# Reading the interface of an aminotransferase minibinder

The target is a class IV aminotransferase from Haemophilus.

Target sequence: MSQFPVFETIAILDGIPQNLAFHQARMDNAIEKLFKQTSVFNLAEIIQVPERYQNGLVRCRIDYNQQDYHIIFSVYQKREIKSYQAVYFDTLDYIFKYSNRENFDLIKIEKDEAIIIQNGKVTDCRVGNLLFLKNNIWYSPKDYLLKGTQLSYLLSQNKIKLVEIKIEDLHQYEKIMMINAMNPFDESRAISTQHITL

Starting minibinder: NDLEHIFSPRARRILAVLGVKTQEDLKKFVEKFSEKYDIFDKEEALSEIVKKLKKKGYSEDEAENVYYLLFLYAKYQKPENDDDYI

Folding the sequences together gives this model.
């Protein structure tokens, strides 16, 4: 296991960290489960946004273990995803936000992003959780690999429903959207499921 | 510039022993180290940092931790590594 096996990516919007309580909860759980210790880090106290990053959308990445952390800020440009490709990968394990992404690097695709299928069920893409629109309701796969902080937020607001999504049932959904901490729910980013290559 | 917005307090104390107290010190340290060692080559770079810090009384675990912090600093100086993740 790497000395810094896990990380967090936190959106800083106009100098203000977003969804910090969800990031704190995920960090605390990772430290407890991976290191068998109570977390001693308070993200609200340790994140000091430099003056140069007080405006706009900034990515705050924190790599950590039970004793130390490294923080980096960078200006974030949102990425546009115009197509998805289904990829079968039953053995992929991503239950914590691991810094080691080598298993994701094994995924080779020609489209913009992968939809990862495990045991015939939709899970996540490489970079986030997925939302699917059907009958004016947004659904997310209950078989997600990692519970993203944006996913957690939307569930707390009753904006989405978790459901099992089988690959053969994807045609029932009208739109797909990727979400993560840097790319929150936004219907203008949703695209037609016709752009999914099975 | 202060290292407070980059590293945890324990890491900063150990880095200070290496003469690294500011962001300018950090940049110079990594540049000088990189003249002889590839910081991303864990076999040689890790061994060298561990040797330096063990001579100053730090445990191997503490020294390895500092090496990986320097590794992370160097990794994120490259602008094309800013992809999204879950």
């Amino acid at each position: 296991m790497s000395q810094f096996p896990v990380f967090e990516t936190i959106a800083i919007l106009d100098g203000i960290p977003q969804n910090l309580a969800f990031h704190q909860a995920r960090m605390d759980n990772a430290i407890e489960k991976l290191f068998k210790q109570t977390s001693v880090f308070n993200l609200a106290e340790i994140i000091q946004v430099p003056e140069r990053y007080q405006n706009g959308l900034v990515r705050c990445r924190i790599d950590y273990n039970q004793q130390d952390y490294h923080i980096i800020f960078s200006v974030y440009q949102k990425r546009e995803i115009k197509s998805y490709q289904a990829v079968y990968f039953d053995t992929l394990d991503y239950i914590f936000k691991y810094s080691n992404r080598e298993n994701f690097d094994l995924i080779k695709i020609e489209k913009d992003e992968a939809i990862i299928i495990q045991n015939g069920k939709v899970t996540d893409c490489r970079v986030g959780n997925l939302l699917f629109l059907k009958n004016n309701i947004w659904y997310s796969p209950k078989d997600y690999l990692l519970k993203g902080t944006q996913l957690s937020y939307l569930l707390s607001q009753n904006k989405i429903k978790l459901v099992e999504i089988k690959i053969e049932d994807l045609h029932q959904y009208e739109k797909i959207m990727m979400i993560n901490a840097m790319n929150p729910f936004d219907e203008s980013r949703a695209i037609s499921t016709q752009h999914i290559t099975l | 510039n202060d290292l407070e917005h980059i590293f945890s307090p324990r890491a900063r104390r150990i880095l200070a022993v290496l003469g690294v107290k500011t962001q300018e010190d950090l940049k110079k340290f990594v540049e000088k180290f990189s003249e002889k060692y590839d910081i991303f080559d864990k076999e040689e770079a890790l061994s060298e940092i561990v040797k330096k810090l063990k001579k100053k009384g730090y445990s191997e675990d503490e020294a390895e931790n500092v090496y990986y912090l320097l590794f992370l600093y160097a990794k994120y100086q490259k602008p094309e590594n800013d992809d999204d993740y879950i």

All structures and binding effects described here come from computation, and none has been measured.

## 1. Leu69 to Phe, Asn81 to His

Problem: Binder Leu69, in the fourth helix, rests against target Phe4, while loop residue Asn81 grazes target Arg59. What happens with Leu69 to Phe and Asn81 to His?

Solution: Predicted binding is sharply reduced, so the starting design remains the parent. Phe69 reaches target Phe4 and Asp68, and His81 has no lasting contact. Binder Ser8 and Asn65 both lose hydrogen bonds. The ring may crowd its neighbours, though the substitutions are not tested separately.

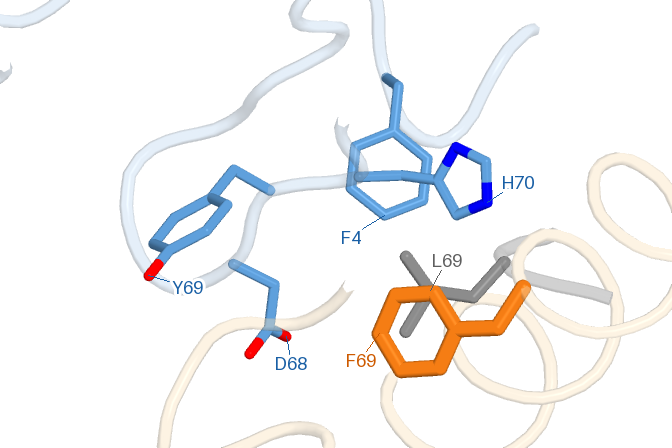
Leu69 to Phe near target Phe4 and Asp68, with the old side chain gray, the new one orange and target residues blue. The close-ups each come from a single predicted structure, whose polar contacts are dashed; the description keeps to bonds found in a majority of the models.

## 2. His5 to Thr, Tyr76 to Leu

Problem: Binder His5, in the opening loop, lies against target Gln48 and Pro50. Binder Tyr76, in the fourth helix, touches target Ile72 and hydrogen-bonds to Arg61. How do His5 to Thr and Tyr76 to Leu fare?

Solution: The pair is predicted to weaken binding greatly. Thr5 only skims the target. Leu76 still meets target Arg61 and Ile72 but cannot offer a side-chain hydrogen bond. Either loss could matter.

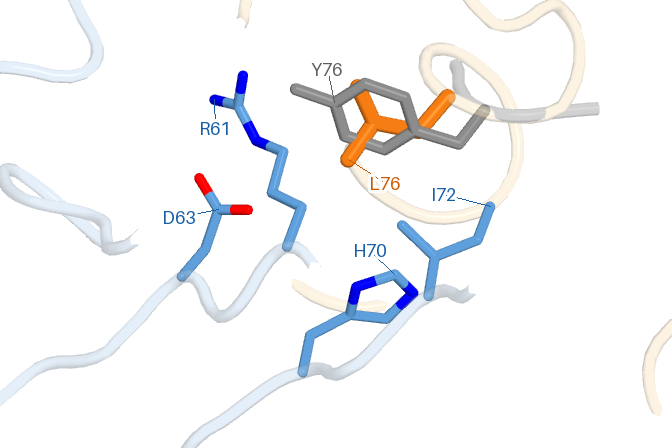
Tyr76 to Leu beside target Arg61 and Ile72.

## 3. Leu72 to Lys, Tyr73 to Leu

Problem: In the same helix, binder Leu72 nestles against target Phe4, Asp63 and His70, and Tyr73 brushes His70. What follows from Leu72 to Lys with Tyr73 to Leu?

Solution: The mutant is predicted to be highly deleterious, and it has no reliable docked structure. Placing a charge against target Phe4 may be costly, even with Asp63 nearby, but Leu73 could also contribute.

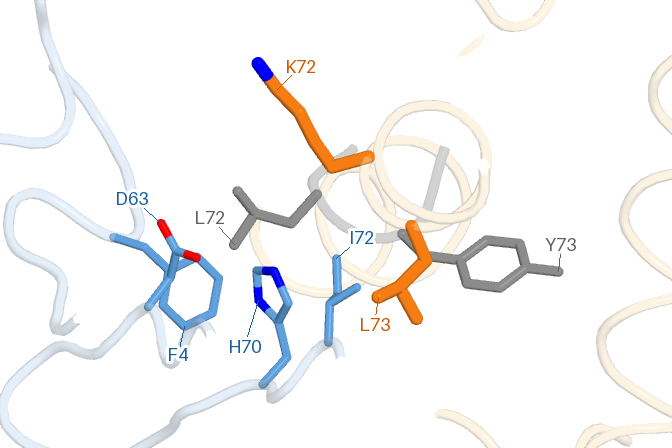
Leu72 to Lys and Tyr73 to Leu near target Phe4, Asp63 and His70.

## 4. Ile6 to Val, Ala11 to Gly

Problem: Binder Ile6 pairs backbone to backbone with target Ile71, in a strand. Ala11, in the binder's first helix, hydrogen-bonds through its backbone to target Asp68. What do Ile6 to Val and Ala11 to Gly do?

Solution: Predicted binding falls steeply, and the binder cannot be placed with confidence. Side chains can shape backbone contacts: glycine may loosen the helix, or valine may support the loop less well.

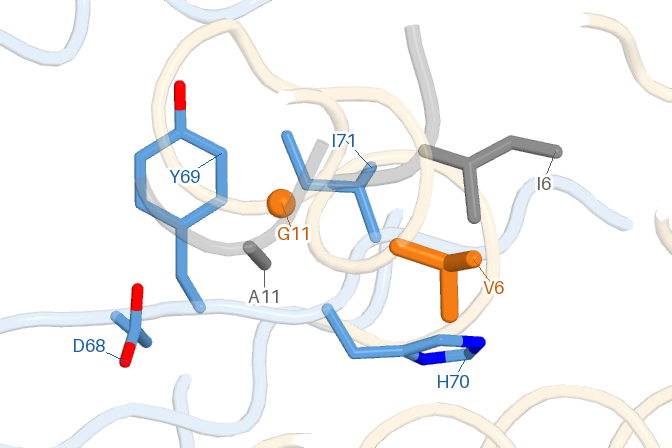
Ile6 to Val and Ala11 to Gly, laid onto the parent's pose near target Asp68 and Ile71.

## 5. Ser8 to Glu

Problem: Just before the first helix, binder Ser8 hydrogen-bonds to target Asp68 and the backbone of Tyr69. What is the effect of Ser8 to Glu?

Solution: This substitution is predicted to diminish binding severely, leaving no trustworthy pose. Serine's small hydroxyl probably suits this close fit, whereas glutamate adds bulk and a negative charge beside target Asp68.

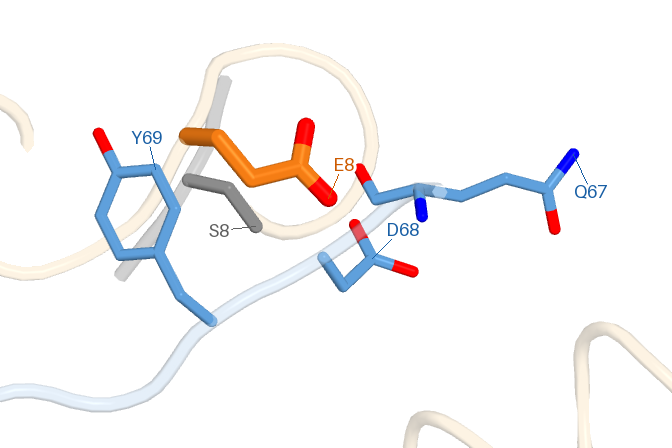
Ser8 to Glu, laid onto the parent's pose beside target Gln67, Asp68 and Tyr69.

## 6. Tyr85 to Asn

Problem: In the binder's tail, Tyr85 leans on target Phe7 and Arg101, and its backbone bonds to Lys97. How does Tyr85 to Asn compare?

Solution: Predicted binding is essentially unchanged, and the parent is kept. Asn85 still touches target Phe7 and hydrogen-bonds to Thr9, Lys97 and the Val127 backbone. These polar contacts may offset the missing ring.

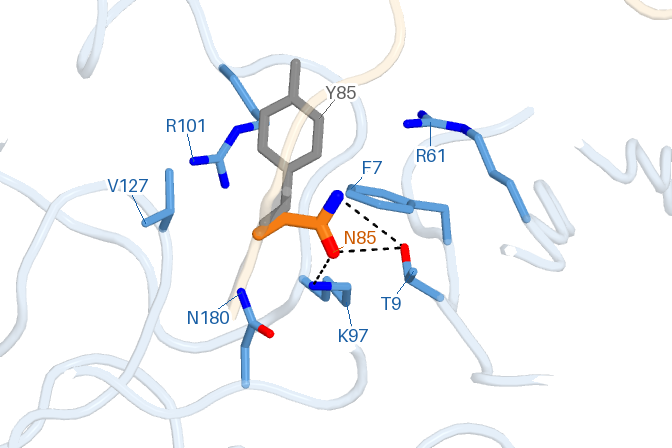
Tyr85 to Asn among target Phe7, Thr9, Lys97, Arg101 and Val127.

## 7. Ile6 to Met

Problem: Binder Ile6 holds target Ile71 through its backbone. What does Ile6 to Met do alone?

Solution: It is predicted to weaken binding. The backbone bond survives, but binder Arg10 lets go of target Gln67, and binder Ile86 of target Arg126. Isoleucine's branched shape may steady the extended loop better than flexible methionine does.

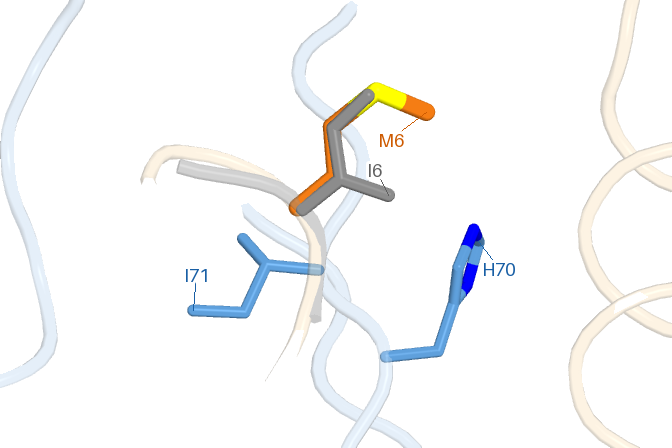
Ile6 to Met next to target His70 and Ile71.

## 8. Ser8 to Ile, Tyr76 to Asn

Problem: Binder Ser8 bonds to target Asp68 and Tyr69, while binder Tyr76 meets target Arg61 and Ile72. What comes of Ser8 to Ile with Tyr76 to Asn?

Solution: Predicted binding is heavily reduced, with no dependable placement. Isoleucine lacks serine's hydroxyl, and asparagine lacks tyrosine's reach. Either could be responsible.

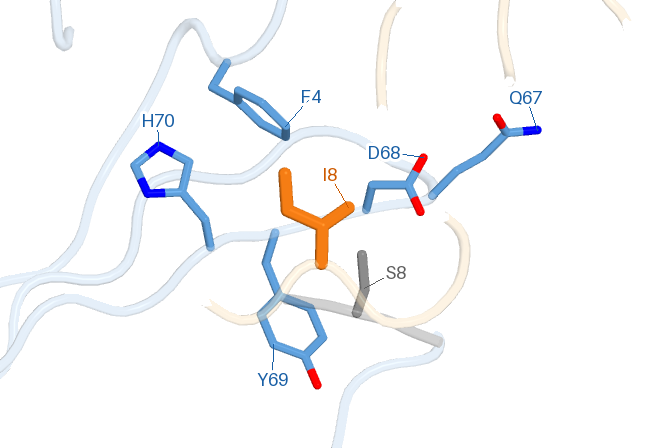
Ser8 to Ile near target Gln67, Asp68 and Tyr69.

## 9. Asn65 to Ser, Tyr73 to His

Problem: On the fourth helix, binder Asn65 touches target Phe4 and hydrogen-bonds to target Asn65 and Asp68. Binder Tyr73 just reaches target His70. What about Asn65 to Ser with Tyr73 to His?

Solution: Predicted binding is improved, and this mutant becomes the parent. His73 sits against target His70 and hydrogen-bonds to it. Ser65 makes only glancing contact, while binder Arg10 settles against target Asp68. The histidine pairing or the extra room at position 65 could explain the gain.

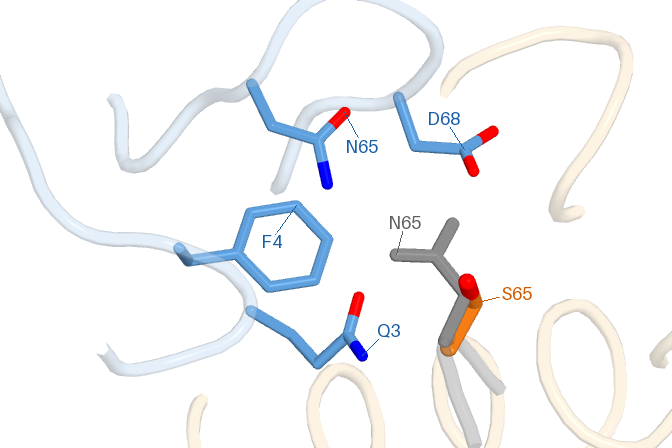
Asn65 to Ser near target Phe4, Asn65 and Asp68.

## 10. Ser65 to His

Problem: Binder Ser65 now lightly touches target Phe4 and Asp68. What happens with Ser65 to His?

Solution: The substitution is predicted to be strongly deleterious. His65 presses against both target residues and hydrogen-bonds to Asp68, while binder Arg10 loses its packing on target Gln67. More contact need not help: the ring may be too bulky for a spot that accommodates serine or asparagine.

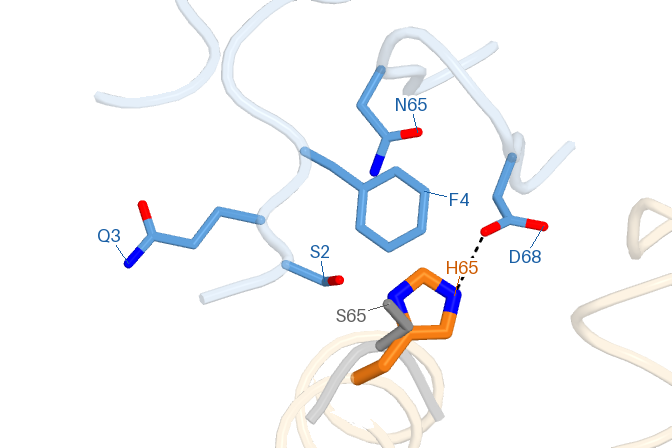
Ser65 to His beside target Phe4 and Asp68.

## 11. Tyr76 to Asp, Asp84 to Ser

Problem: Binder Tyr76 engages target Arg61 and Ile72. In this parent, tail residue Asp84 touches target Tyr76 and Met182 and hydrogen-bonds to Asn180. How do Tyr76 to Asp and Asp84 to Ser perform?

Solution: Together they are predicted to diminish binding. Asp76 trades target Arg61 for a hydrogen bond to His70 and lands near the like charge of target Asp63. Ser84 only grazes target Arg79 and Val127. Repulsion and a looser tail are both plausible causes.

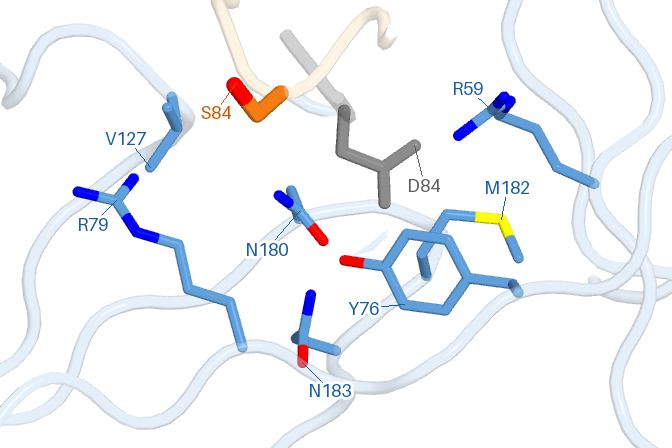
Asp84 to Ser near target Tyr76, Arg79, Val127, Asn180 and Met182.

## 12. Ser8 to Ile, Tyr85 to Asp

Problem: Binder Ser8 bonds to target Asp68 and Tyr69, and binder Tyr85 contacts target Lys97 and Arg101. What results from Ser8 to Ile with Tyr85 to Asp?

Solution: Predicted binding drops drastically, and the pose is uncertain. Every mutant replacing Ser8 has behaved this way, which points to that position, although Asp85 is not tested alone.

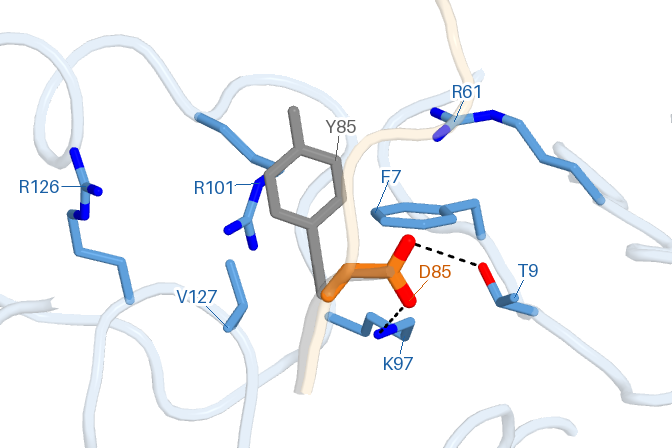
Tyr85 to Asp near target Phe7, Lys97 and Arg101.

## 13. Asp83 to Glu

Problem: Binder Asp83, in the tail, makes only slight contact with target Arg59. What does Asp83 to Glu change?

Solution: It is predicted to boost binding, and the mutant becomes the parent. Glu83 has no persistent target contact. However, binder Asp82 now lies against target Arg61, and binder Ile86 gains packing on target Arg126 and a backbone bond to Arg101. The benefit seems indirect, perhaps from a better-seated tail.

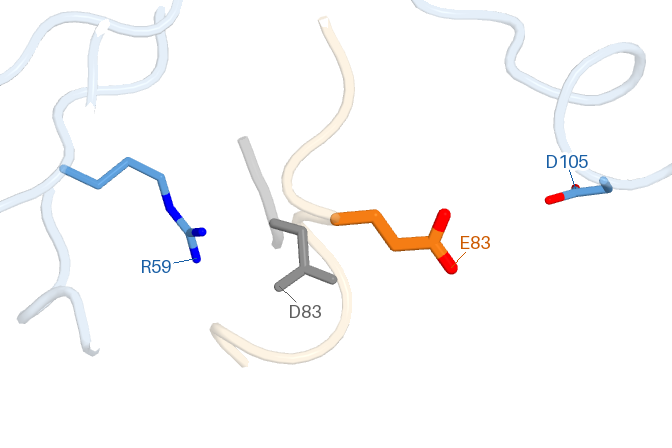
Asp83 to Glu near target Arg59 and Asp105.

## 14. Tyr68 to Asp, Leu72 to Met

Problem: Binder Tyr68, in the fourth helix, covers target Ser2, Gln3 and Phe4, while Leu72 meets target Phe4, Asp63 and His70. How do Tyr68 to Asp and Leu72 to Met fare?

Solution: Predicted binding is greatly reduced. Met72 keeps leucine's partners, but Asp68 no longer reaches target Ser2, and binder Glu64 loses its hydrogen bond there. Swapping a ring for a charge beside target Phe4 is a likely cost, though methionine may share the blame.

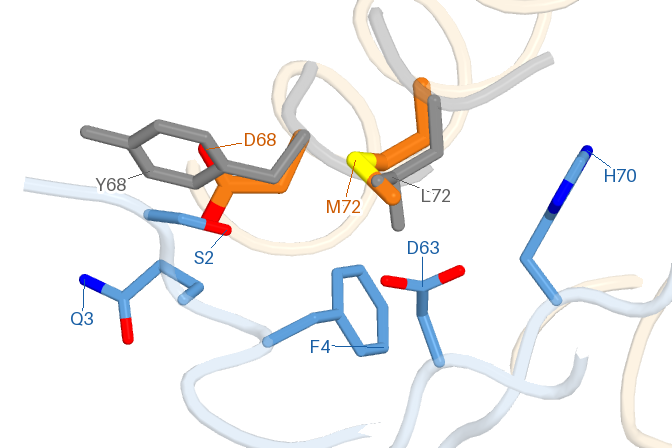
Tyr68 to Asp and Leu72 to Met near target Ser2, Gln3, Phe4 and His70.

## 15. Leu69 to Thr

Problem: Binder Leu69 rests on target Phe4. What is the effect of Leu69 to Thr?

Solution: The substitution is predicted to weaken binding substantially. Thr69 scarcely reaches target Phe4, and binder Ala11 and Pro79 lose their backbone bonds to the target. Taken with the earlier Phe69 mutant, this suggests a preference for a medium-sized hydrophobic side chain.

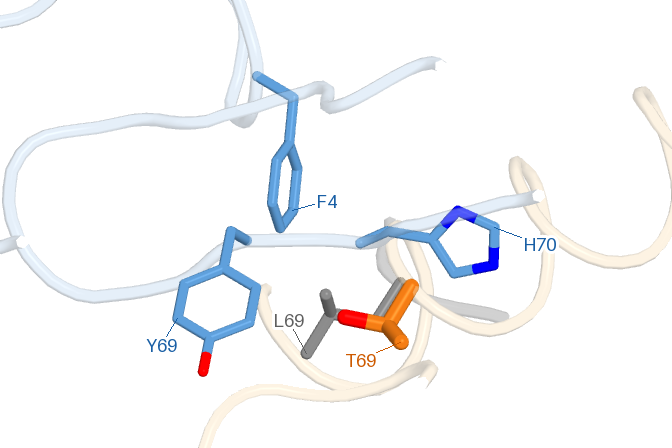
Leu69 to Thr beside target Phe4, Tyr69 and His70.

## 16. Tyr76 to His

Problem: Binder Tyr76 lies against target Arg61 and Ile72 and hydrogen-bonds to the arginine. How does Tyr76 to His compare?

Solution: Predicted binding is reduced. His76 preserves those contacts, yet binder Asp82 loses its salt bridge to target Arg61 and its packing on Arg59 and Arg61. Tyrosine's longer ring and hydroxyl may position the arginine in a way the shorter replacements cannot.

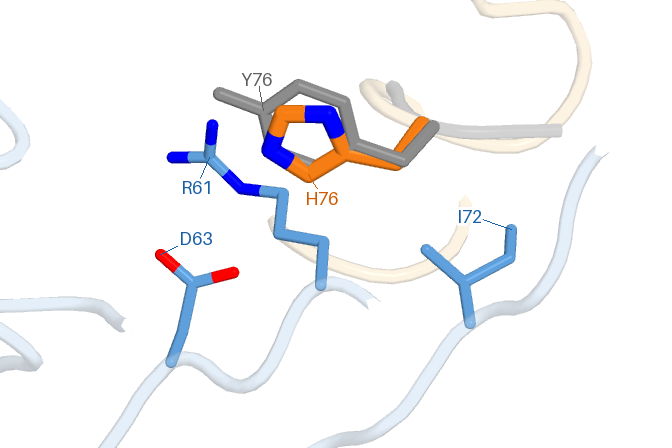
Tyr76 to His near target Arg61, Asp63 and Ile72.

## 17. Leu72 to Tyr, Ile86 to Leu

Problem: Binder Leu72 fits against target Phe4, Asp63 and His70. The binder's terminal Ile86 sits among target Tyr94, Phe104, Leu146 and the stretch from Asp124 to Asn129. What follows from Leu72 to Tyr with Ile86 to Leu?

Solution: The pair is predicted to diminish binding sharply. Tyr72 hydrogen-bonds to the backbone of target Phe4 but leaves His70. Leu86 touches only target Val127 and loses its backbone bonds. Leucine may fit the pocket poorly, or the bulky tyrosine may shift the whole binder.

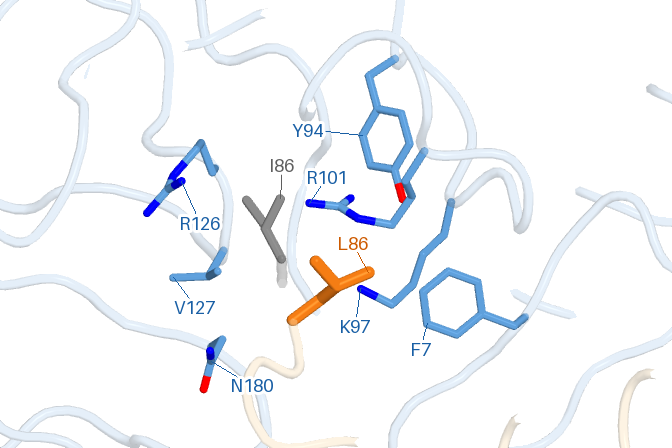
Ile86 to Leu, with the parent laid onto the mutant's pose near target Tyr94, Lys97, Arg126 and Val127.

## What this target wants

The best design is mutant 13, which carries Asn65 to Ser, Tyr73 to His and Asp83 to Glu. Its predicted binding is improved over the start, and its interface is modelled with confidence.

Final sequence: NDLEHIFSPRARRILAVLGVKTQEDLKKFVEKFSEKYDIFDKEEALSEIVKKLKKKGYSEDEAESVYYLLFLHAKYQKPENDEDYI

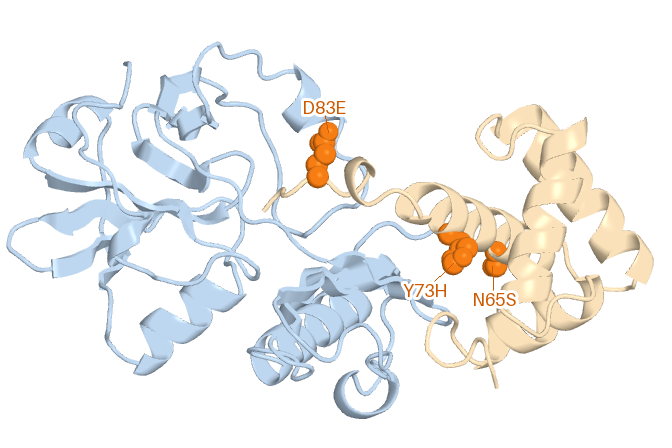
The final complex, with the target pale blue, the binder pale orange and side chains that differ from the start as orange spheres.

In the binder's opening loop, the predictions favor isoleucine at position 6, pairing with the target strand, and a small hydroxyl-bearing serine at 8. Binder Arg10 and Ala11 complete the hold on target Asp68. Bulky or acidic replacements for Ser8 are best avoided.

Along the fourth helix, they favor binder Tyr68, Leu69 and Leu72 around target Phe4, with the evidence clearest for Leu69. Mutants that add charge or change size here all fare poorly. Small Ser65 and hydrogen-bonding His73 are favored as a pair, whereas histidine at 65 is not. Position 76 prefers a full-length tyrosine against target Arg61.

In the tail, the favored arrangement has binder Asp82 forming salt bridges with target Arg59 and Arg61, glutamate at 83, and Ile86 seated in the pocket by target Tyr94. Position 85 tolerates asparagine as well as tyrosine. Throughout, the predictions favor side chains that leave their neighbours' contacts intact, which can matter more than adding a contact of their own.